# Interface replacements in a nanobody against S-adenosylmethionine decarboxylase proenzyme

A surface that sets carboxylates beside aromatic rings poses a chemical problem: a binder must cover the nonpolar patches without stripping water from charges it cannot satisfy. The site examined here, on S-adenosylmethionine decarboxylase proenzyme from an Armatimonadota bacterium, mixed acidic residues with tyrosines, prolines, a methionine and arginines. All structures and effects on binding were a model's plausible estimates, and none was measured.

Target sequence: MPTQSTTPINGKGVGRQLIMECWECNDKIYSREAIEEALREAVRRANATLLATYVHEFEPYGVSAVAVNAESHIFIHTWPEMGYIAFDAFTCGDHAIPEEAARVIKEVFQPRRVKTYELLRGHWP

Starting nanobody: EVQLVESGGGVVQPGGSLRLSCAASGSIFNVLVMAWYRQAPGKQRELVALISRSGVIKSADSVKGRFTISRVNAKDTVYLQMNSLRPEDTALYYCYMSGYPDDRFYQYWGQGTLVTVSS

Backbone model:
């Protein structure tokens, strides 16, 4: 009779959320086009499958951009008056590389100061 | 501490022009944004125009084609050239600057300069 193991594989929950604060970004932060291009490249570099995007421009400035991926999402929110980007990438599974998405944001907007946090999601309490 | 000092306000007839100036009383290191806001009596303060360090400009639709913002980075100075003035442009005009003079974000506001466009 075969036996079954109930031991969880590594016990890591459902996914990882990478949160990144970008301060003193360059002036591409004002460009909807640059933000949307960076969002699409971030999905590609993270090895994620893009399903849909939405980009909203606020008055007088600021952009919210989201990518919905088969594996999760990537969000970019900008405050150009502060040179600030709030970025997050939530990924499920082992194939997606949210650190590569964060790298794209840093390459495009060249923040002078960055802080990065990681949350592990869906852990059984 | 550092104060923003506006000048150039006054009374002008419709169709006239004014040039507002604003300078910091001392050095503000690392200014990212300079802007002009205005507030008419009984109304909310609104952005008139802003200009980034590299020259990116955003302006209110109500002033496009009539008002031009510019800045001189070396002098921490911002200007607003106001042409084709209308009575609805009457307001207190505030200078604004923001940036990172250290590793923190700071905002600076002027006292305001009054612009009156009277028919």
């Amino acid at each position: 009779m075969p036996t079954q193991s109930t031991t969880p594989i590594n016990g890591k929950g459902v996914g990882r959320q990478l949160i990144m604060e970008c301060w003193e970004c360059n002036d591409k932060i004002y460009s909807r086009e640059a933000i949307e291009e960076a969002l699409r490249e971030a999905v590609r570099r993270a090895n994620a499958t893009l399903l849909a995007t939405y980009v909203h421009e606020f008055e007088p400035y600021g952009v919210s951009a989201v990518a919905v991926n088969a594996e999760s999402h990537i969000f970019i929110h900008t405050w150009p008056e502060m040179g600030y980007i709030a970025f997050d990438a939530f990924t499920c599974g082992d194939h997606a590389i949210p650190e590569e998405a964060a790298r794209v944001i840093k390459e495009v907007f060249q923040p002078r100061r960055v802080k990065t946090y990681e949350l592990l999601r869906g852990h059984w309490p | 501490e550092v104060q923003l000092v506006e000048s150039g306000g006054g009374v002008v007839q419709p169709g006239g022009s004014l040039r507002l100036s604003c300078a910091a009383s001392g050095s503000i290191f690392n200014v990212l944004v300079m802007a002009w806001y205005r507030q008419a009596p009984g109304k909310q303060r609104e952005l008139v125009a802003l200009i980034s360090r590299s020259g990116v400009i955003k302006s209110a639709d109500s002033v496009k084609g009539r008002f031009t913002i510019s800045r001189v980075n070396a002098k921490d100075t911002v200007y607003l050239q106001m042409n084709s003035l209308r009575p609805e442009d009457t307001a207190l005009y505030y200078c604004y600057m923001s940036g990172y003079p250290d590793d923190r974000f700071y905002q600076y506001w002027g006292q305001g300069t009054l612009v009156t466009v009277s028919s």

Numbering ran sequentially along each chain, without an antibody scheme. All replacements were in the binder, and each round was built on and compared with the baseline, the best design up to that point.

## Round 1: L32E/Y100P

L32E/Y100P was predicted to impair binding severely. In the baseline, binder Leu32 (CDR1) and Tyr100 (CDR3) both lay against target Glu24, and Tyr100 hydrogen-bonded to the target's Met82 backbone. The variant could not be placed reliably. Glutamate may have been repelled by Glu24, while proline offered no hydrogen-bond donor and would constrain the loop.

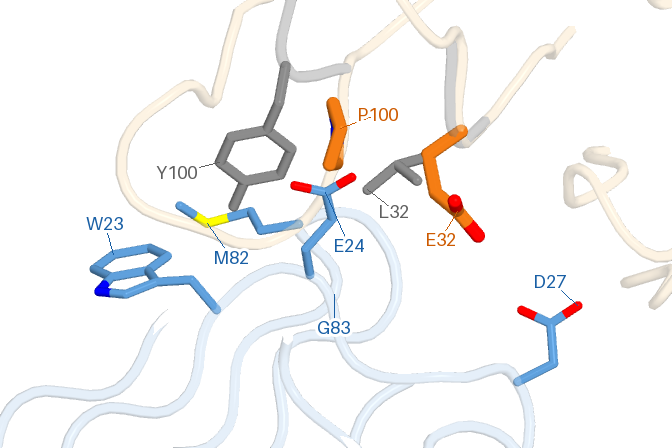
L32E/Y100P laid onto the baseline pose near target Glu24 and Met82, with old side chains gray, new ones orange and target residues blue. Only one of the repeated predictions is pictured each time, with dashes for its possible hydrogen bonds; some don't hold up in repeat predictions, and the text doesn't count them.

## Round 2: L32V/S52Q

L32V/S52Q scored far below the baseline. Binder Ser52 (CDR2) had hydrogen-bonded to target Asp27 and touched Tyr30. Glutamine may have been too long for that arrangement, and valine too short to reproduce leucine's contact with target Glu24. With no dependable pose, neither explanation could be checked.

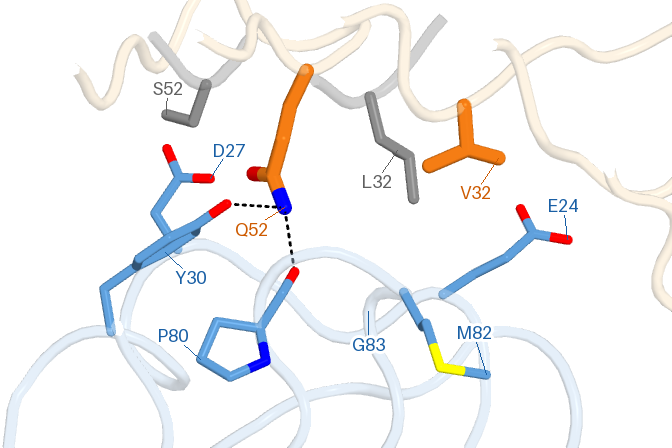
L32V/S52Q beside target Glu24, Asp27 and Tyr30.

## Round 3: L32N/V56Y

Much worse binding was predicted for L32N/V56Y. Asparagine made the binder residue next to target Glu24 polar, while tyrosine enlarged Val56 (CDR2), which had rested on target Asp27 and Tyr30. The model settled on no clear complex. Loss of leucine's nonpolar surface was a possible cause, but the pair could not be separated.

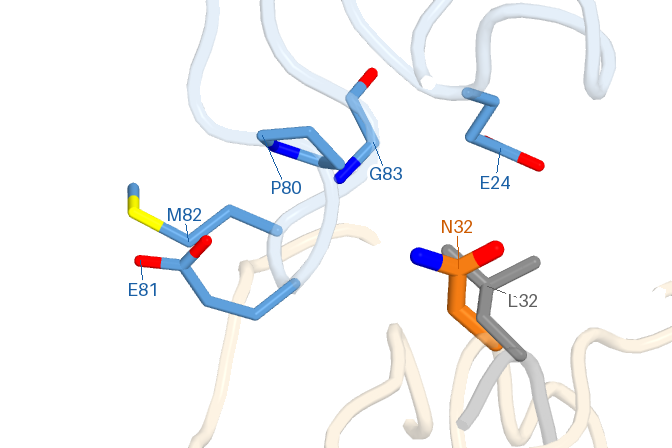
L32N near target Glu24, Glu81 and Met82.

## Round 4: L32A/Y100N

L32A/Y100N was predicted to be strongly deleterious. Both replacements shrank binder side chains that had covered target Glu24, and the binding mode became uncertain. Asparagine could form hydrogen bonds, but probably lacked tyrosine's reach toward the target's Met82 backbone.

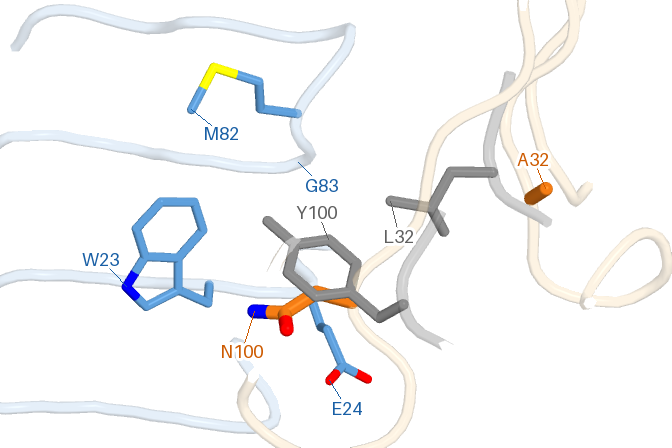
L32A/Y100N with target Trp23, Glu24 and Met82.

## Round 5: L50M/S52N

The model predicted that L50M/S52N would greatly destabilize the complex. In CDR2, Leu50 had contacted target Tyr30 and Tyr61, and Ser52 had bonded to target Asp27. No trustworthy pose emerged. Methionine kept the hydrophobicity and asparagine the polarity, so altered shape may have mattered more than chemical class.

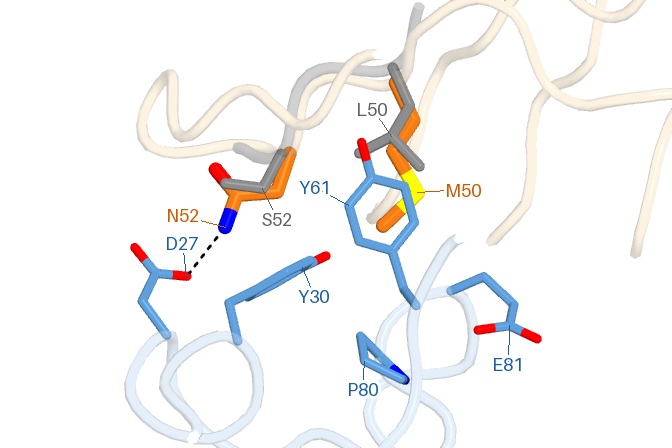
L50M/S52N near target Asp27, Tyr30 and Tyr61.

## Round 6: N30H/Y100N

N30H/Y100N fell well below the baseline in score. Binder Asn30 (CDR1) had hydrogen-bonded to target Glu24, which Tyr100 also covered. The variant's placement was unresolved, perhaps because histidine changed the hydrogen-bond geometry while asparagine removed the neighboring ring. Y100N had now appeared in two poor variants, though never alone.

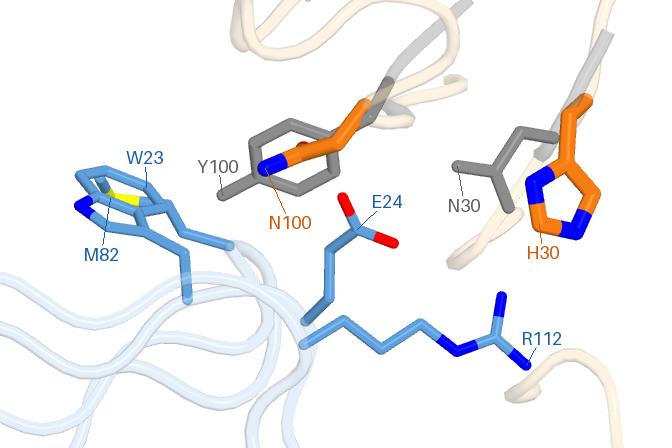
N30H/Y100N around target Glu24 and Met82.

## Round 7: L50Y/F105I

For L50Y/F105I, the prediction was a large impairment of binding. Binder Leu50 had sat against target Tyr30 and Tyr61, and Phe105 (CDR3) against target Glu81 and Met82. The new contacts could not be established. A third tyrosine may have crowded the first patch, while isoleucine offered the second less surface.

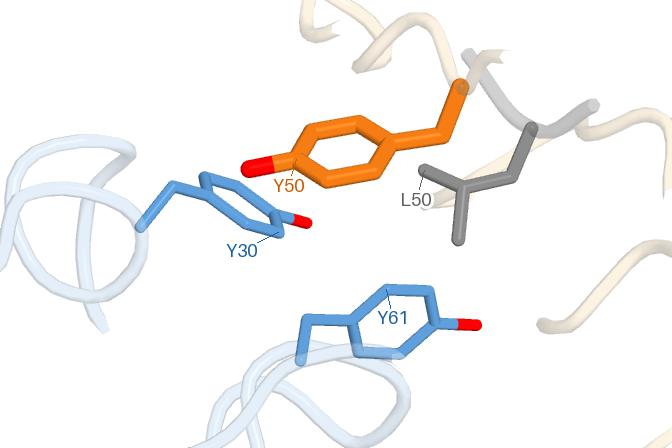
L50Y beside target Tyr30 and Tyr61.

## Round 8: D103Q/F105L

D103Q/F105L was predicted to bind far worse. Binder Asp103 (CDR3) had engaged target Arg113 through a salt bridge and a backbone hydrogen bond. Glutamine removed the charge, and leucine removed the ring covering target Glu81 and Met82. Either loss might explain why no convincing complex formed in the model.

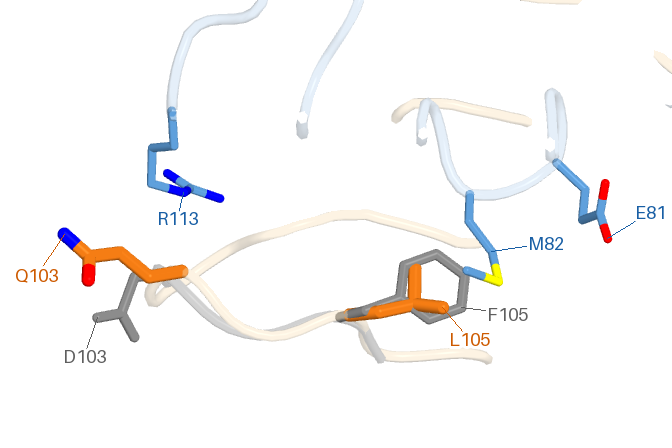
D103Q/F105L with target Glu81, Met82 and Arg113.

## Round 9: V56W/F105D

A strongly deleterious effect was predicted for V56W/F105D. Tryptophan added bulk where binder Val56 had met target Asp27 and Tyr30, and aspartate put a negative charge where Phe105 had met target Glu81 and Met82. The pose was unreliable. Repulsion from Glu81 and lost aromatic packing were plausible causes, leaving tryptophan's own effect unknown.

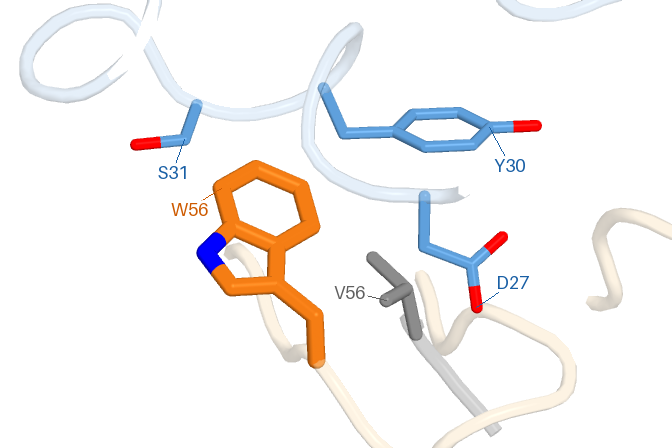
V56W near target Asp27, Tyr30 and Ser31.

## Round 10: N30H/F105H

N30H/F105H scored much lower than the baseline. The replacements altered the binder's hydrogen-bond partner for target Glu24 and its cover for target Glu81 and Met82, and left the docking in doubt. Histidine retained a ring at position 105, but a smaller, more polar one that may have suited methionine less well.

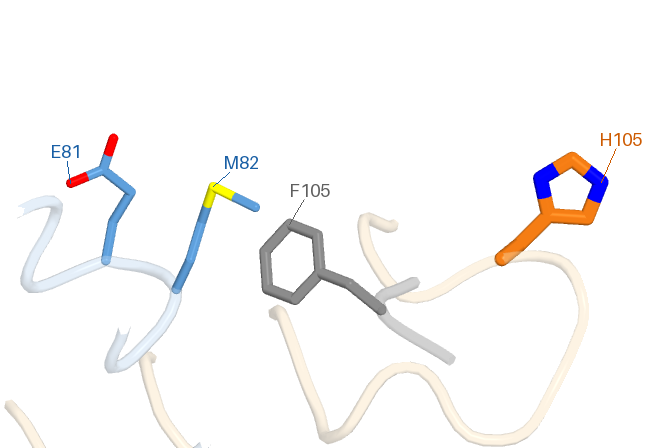
F105H laid onto the baseline pose beside target Glu81 and Met82.

## Round 11: V33I/S54D

V33I/S54D was predicted to destabilize the complex substantially. Binder Val33 (CDR1) had touched target Glu81, while Ser54 (CDR2) had bonded to target Asp27 through both backbone and side chain. No credible pose was obtained. Isoleucine was a modest change, so an aspartate facing Asp27 seemed the likelier liability.

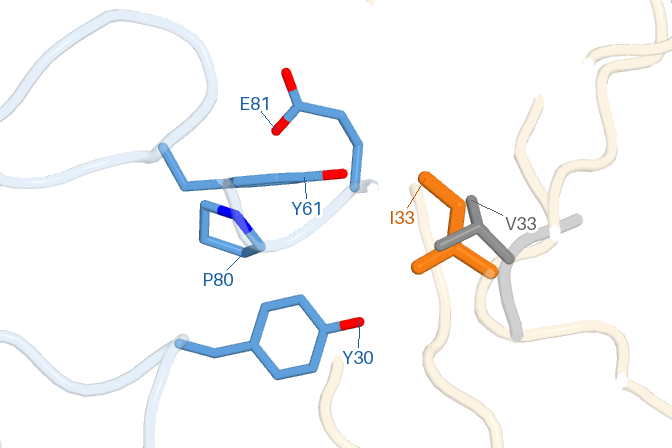
V33I with target Tyr30, Tyr61, Pro80 and Glu81.

## Round 12: K58E/D103N

Predicted binding was much worse with K58E/D103N. Binder Lys58 (CDR2) had lain against target Tyr30, and Asp103 had paired with target Arg113. The variant had no well-defined placement. Reversing lysine's charge near an acidic surface may have been costly, and asparagine, despite resembling aspartate in shape, could not form a salt bridge.

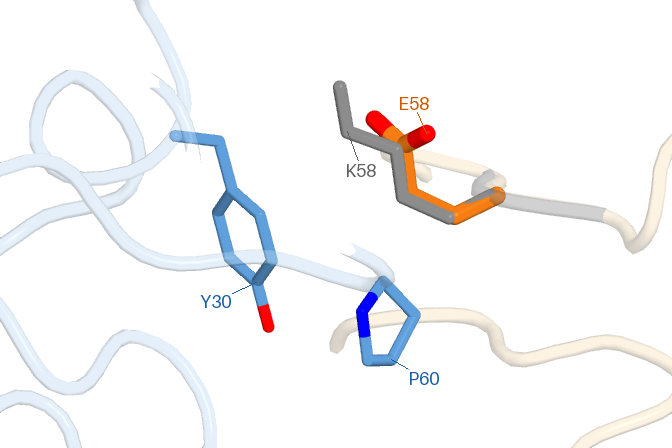
K58E laid onto the baseline pose near target Tyr30 and Pro60.

## Round 13: S54G/V56Y

S54G/V56Y was predicted to improve binding and became the baseline. Binder Gly54 gave up serine's hydrogen bonds and only grazed target Asp27. Tyr56 covered target Asp27 and Tyr30, as valine had, while binder Ser52 lost its contact with Tyr30.

The broader ring may have packed better, and glycine may have let the loop accommodate it, although neither was tested alone. V56Y had also been present in round 3, so that result probably reflected L32N or a need for Gly54.

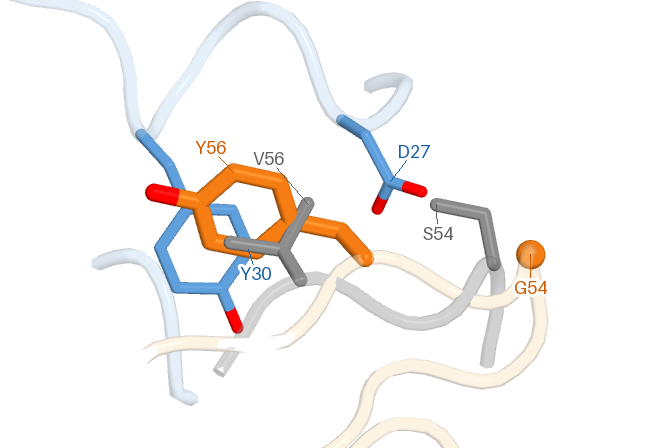
S54G/V56Y against target Asp27 and Tyr30.

## Round 14: V33M/P101D

V33M/P101D scored above the baseline and was carried forward with S54G/V56Y. Where binder Val33 had touched only target Glu81, Met33 also reached target Tyr30, Tyr61 and Pro80. Binder Ser52 regained Tyr30, while framework Leu47 lost Tyr61. Position 101 (CDR3) made no persistent target contact before or after.

The long, flexible methionine plausibly filled a largely nonpolar recess beyond valine's reach. An indirect contribution from Asp101 could not be excluded.

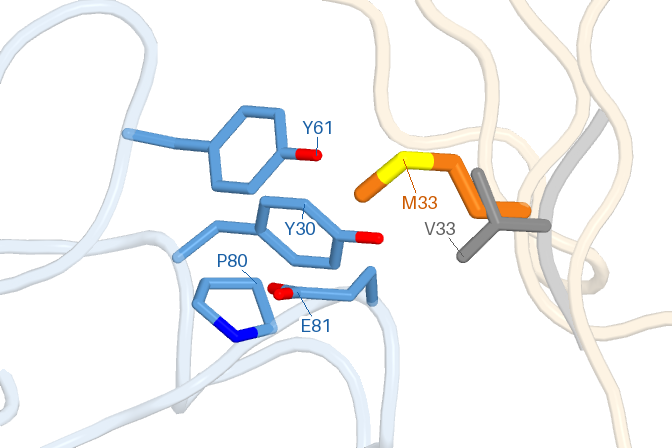
V33M among target Tyr30, Tyr61, Pro80 and Glu81.

## Round 15: F29S/R104D

F29S/R104D was predicted to be roughly neutral and was not retained. Neither binder position, 29 in CDR1 or 104 in CDR3, had a lasting target contact in either design. This probably explained why removing a ring and reversing a charge mattered so little.

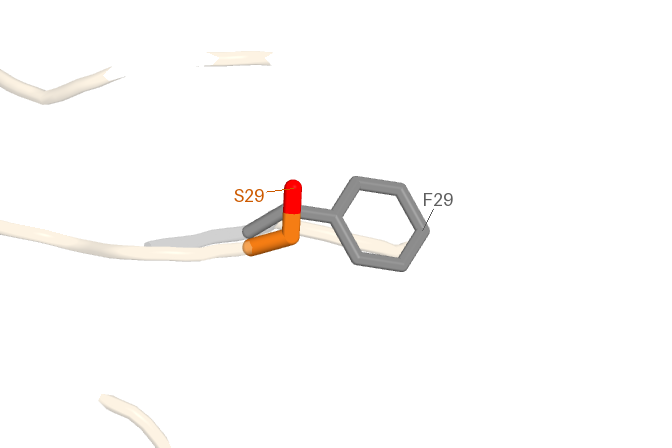
F29S, with no target residue close enough to be drawn.

## Round 16: L32D/G54D

L32D/G54D was predicted to impair binding heavily. In this baseline, binder Leu32 rested on target Met82, and Gly54 lay at the edge of target Asp27. The variant could not be positioned with confidence. Aspartate would be a poor partner for methionine at the first position and, as suspected in round 11, could repel Asp27 at the second.

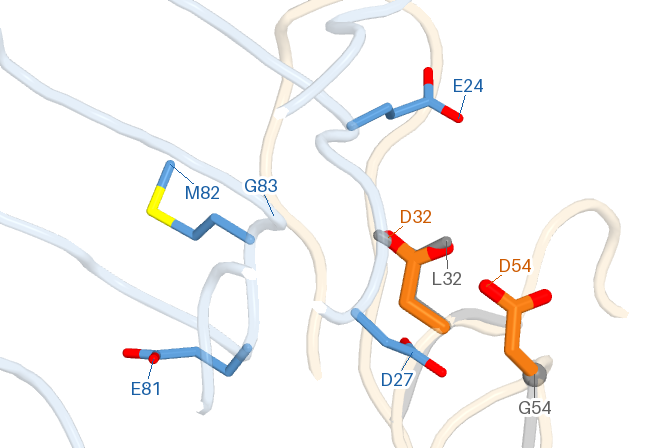
L32D/G54D laid onto the baseline pose near target Glu24, Asp27 and Met82.

## Round 17: S52T/Y100Q

S52T/Y100Q scored far below the baseline. Binder Thr52 kept the hydrogen bond to target Asp27 and the contact with Tyr30, and added packing against Asp27. Gln100 still touched target Glu24 but lost both of tyrosine's interactions with Met82, the packing and the backbone hydrogen bond. Binder Asn30 also lost its bond to Glu24, and Met33 no longer reached target Tyr30 or Pro80.

These losses pointed toward Y100Q, although threonine's extra methyl group could have helped displace Met33.

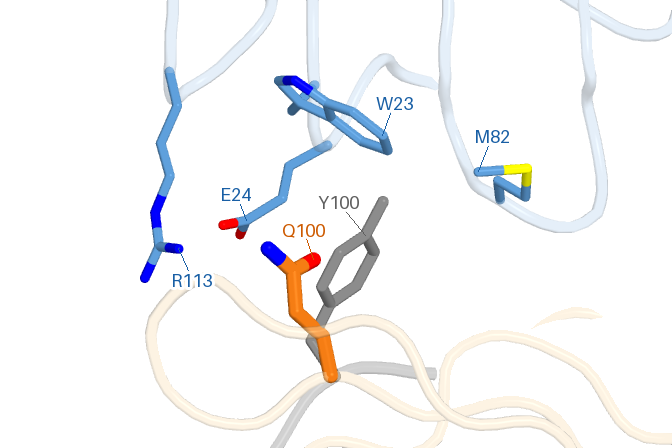
Y100Q with target Trp23, Glu24, Met82 and Arg113.

## The resulting design

The best design was V33M/S54G/V56Y/P101D, from round 14. It scored far above the starting nanobody, and its interface was predicted with confidence.

Sequence: EVQLVESGGGVVQPGGSLRLSCAASGSIFNVLMMAWYRQAPGKQRELVALISRGGYIKSADSVKGRFTISRVNAKDTVYLQMNSLRPEDTALYYCYMSGYDDDRFYQYWGQGTLVTVSS

Some unchanged binder residues had different contacts than at the start. Lys58 hydrogen-bonded to the target's Pro60 backbone, and Tyr37 no longer bonded to target Tyr61. Asp103 formed its salt bridge with target Arg112 instead of Arg113, while lying close to the like charge of Glu24.

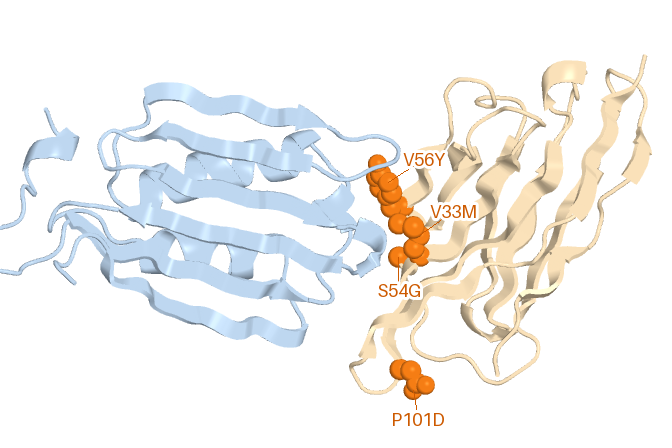
The whole complex, with the target pale blue, the binder pale orange and side chains that differ from the start shown as orange spheres.

## What the predictions favored at this site

The predictions favored broad packing around target Tyr30, Tyr61 and Pro80. The binder supplied a long, flexible hydrophobic side chain at 33 (Met), leucine at 50, and an aromatic ring at 56 (Tyr) together with glycine at 54. Around target Glu24, Glu81 and Met82, the preferred set was Leu32, Tyr100 and Phe105, with tyrosine providing both a ring and a hydrogen bond.

Small polar binder residues completed the modelled interface: Asn30 bonded to target Glu24, Ser52 to Asp27, and Ser98 to the Glu81 backbone. Lysine at binder position 58 and an acid facing the target's arginines at 103 were also retained.

The predictions argued against acids at binder positions 32, 54, 58 and 105, smaller side chains at 32, 100 and 105, larger ones at 52, and loss of charge at 103. Positions 29 and 104, away from the target, appeared tolerant. Because every round changed two residues, these preferences remained inferences from pairs.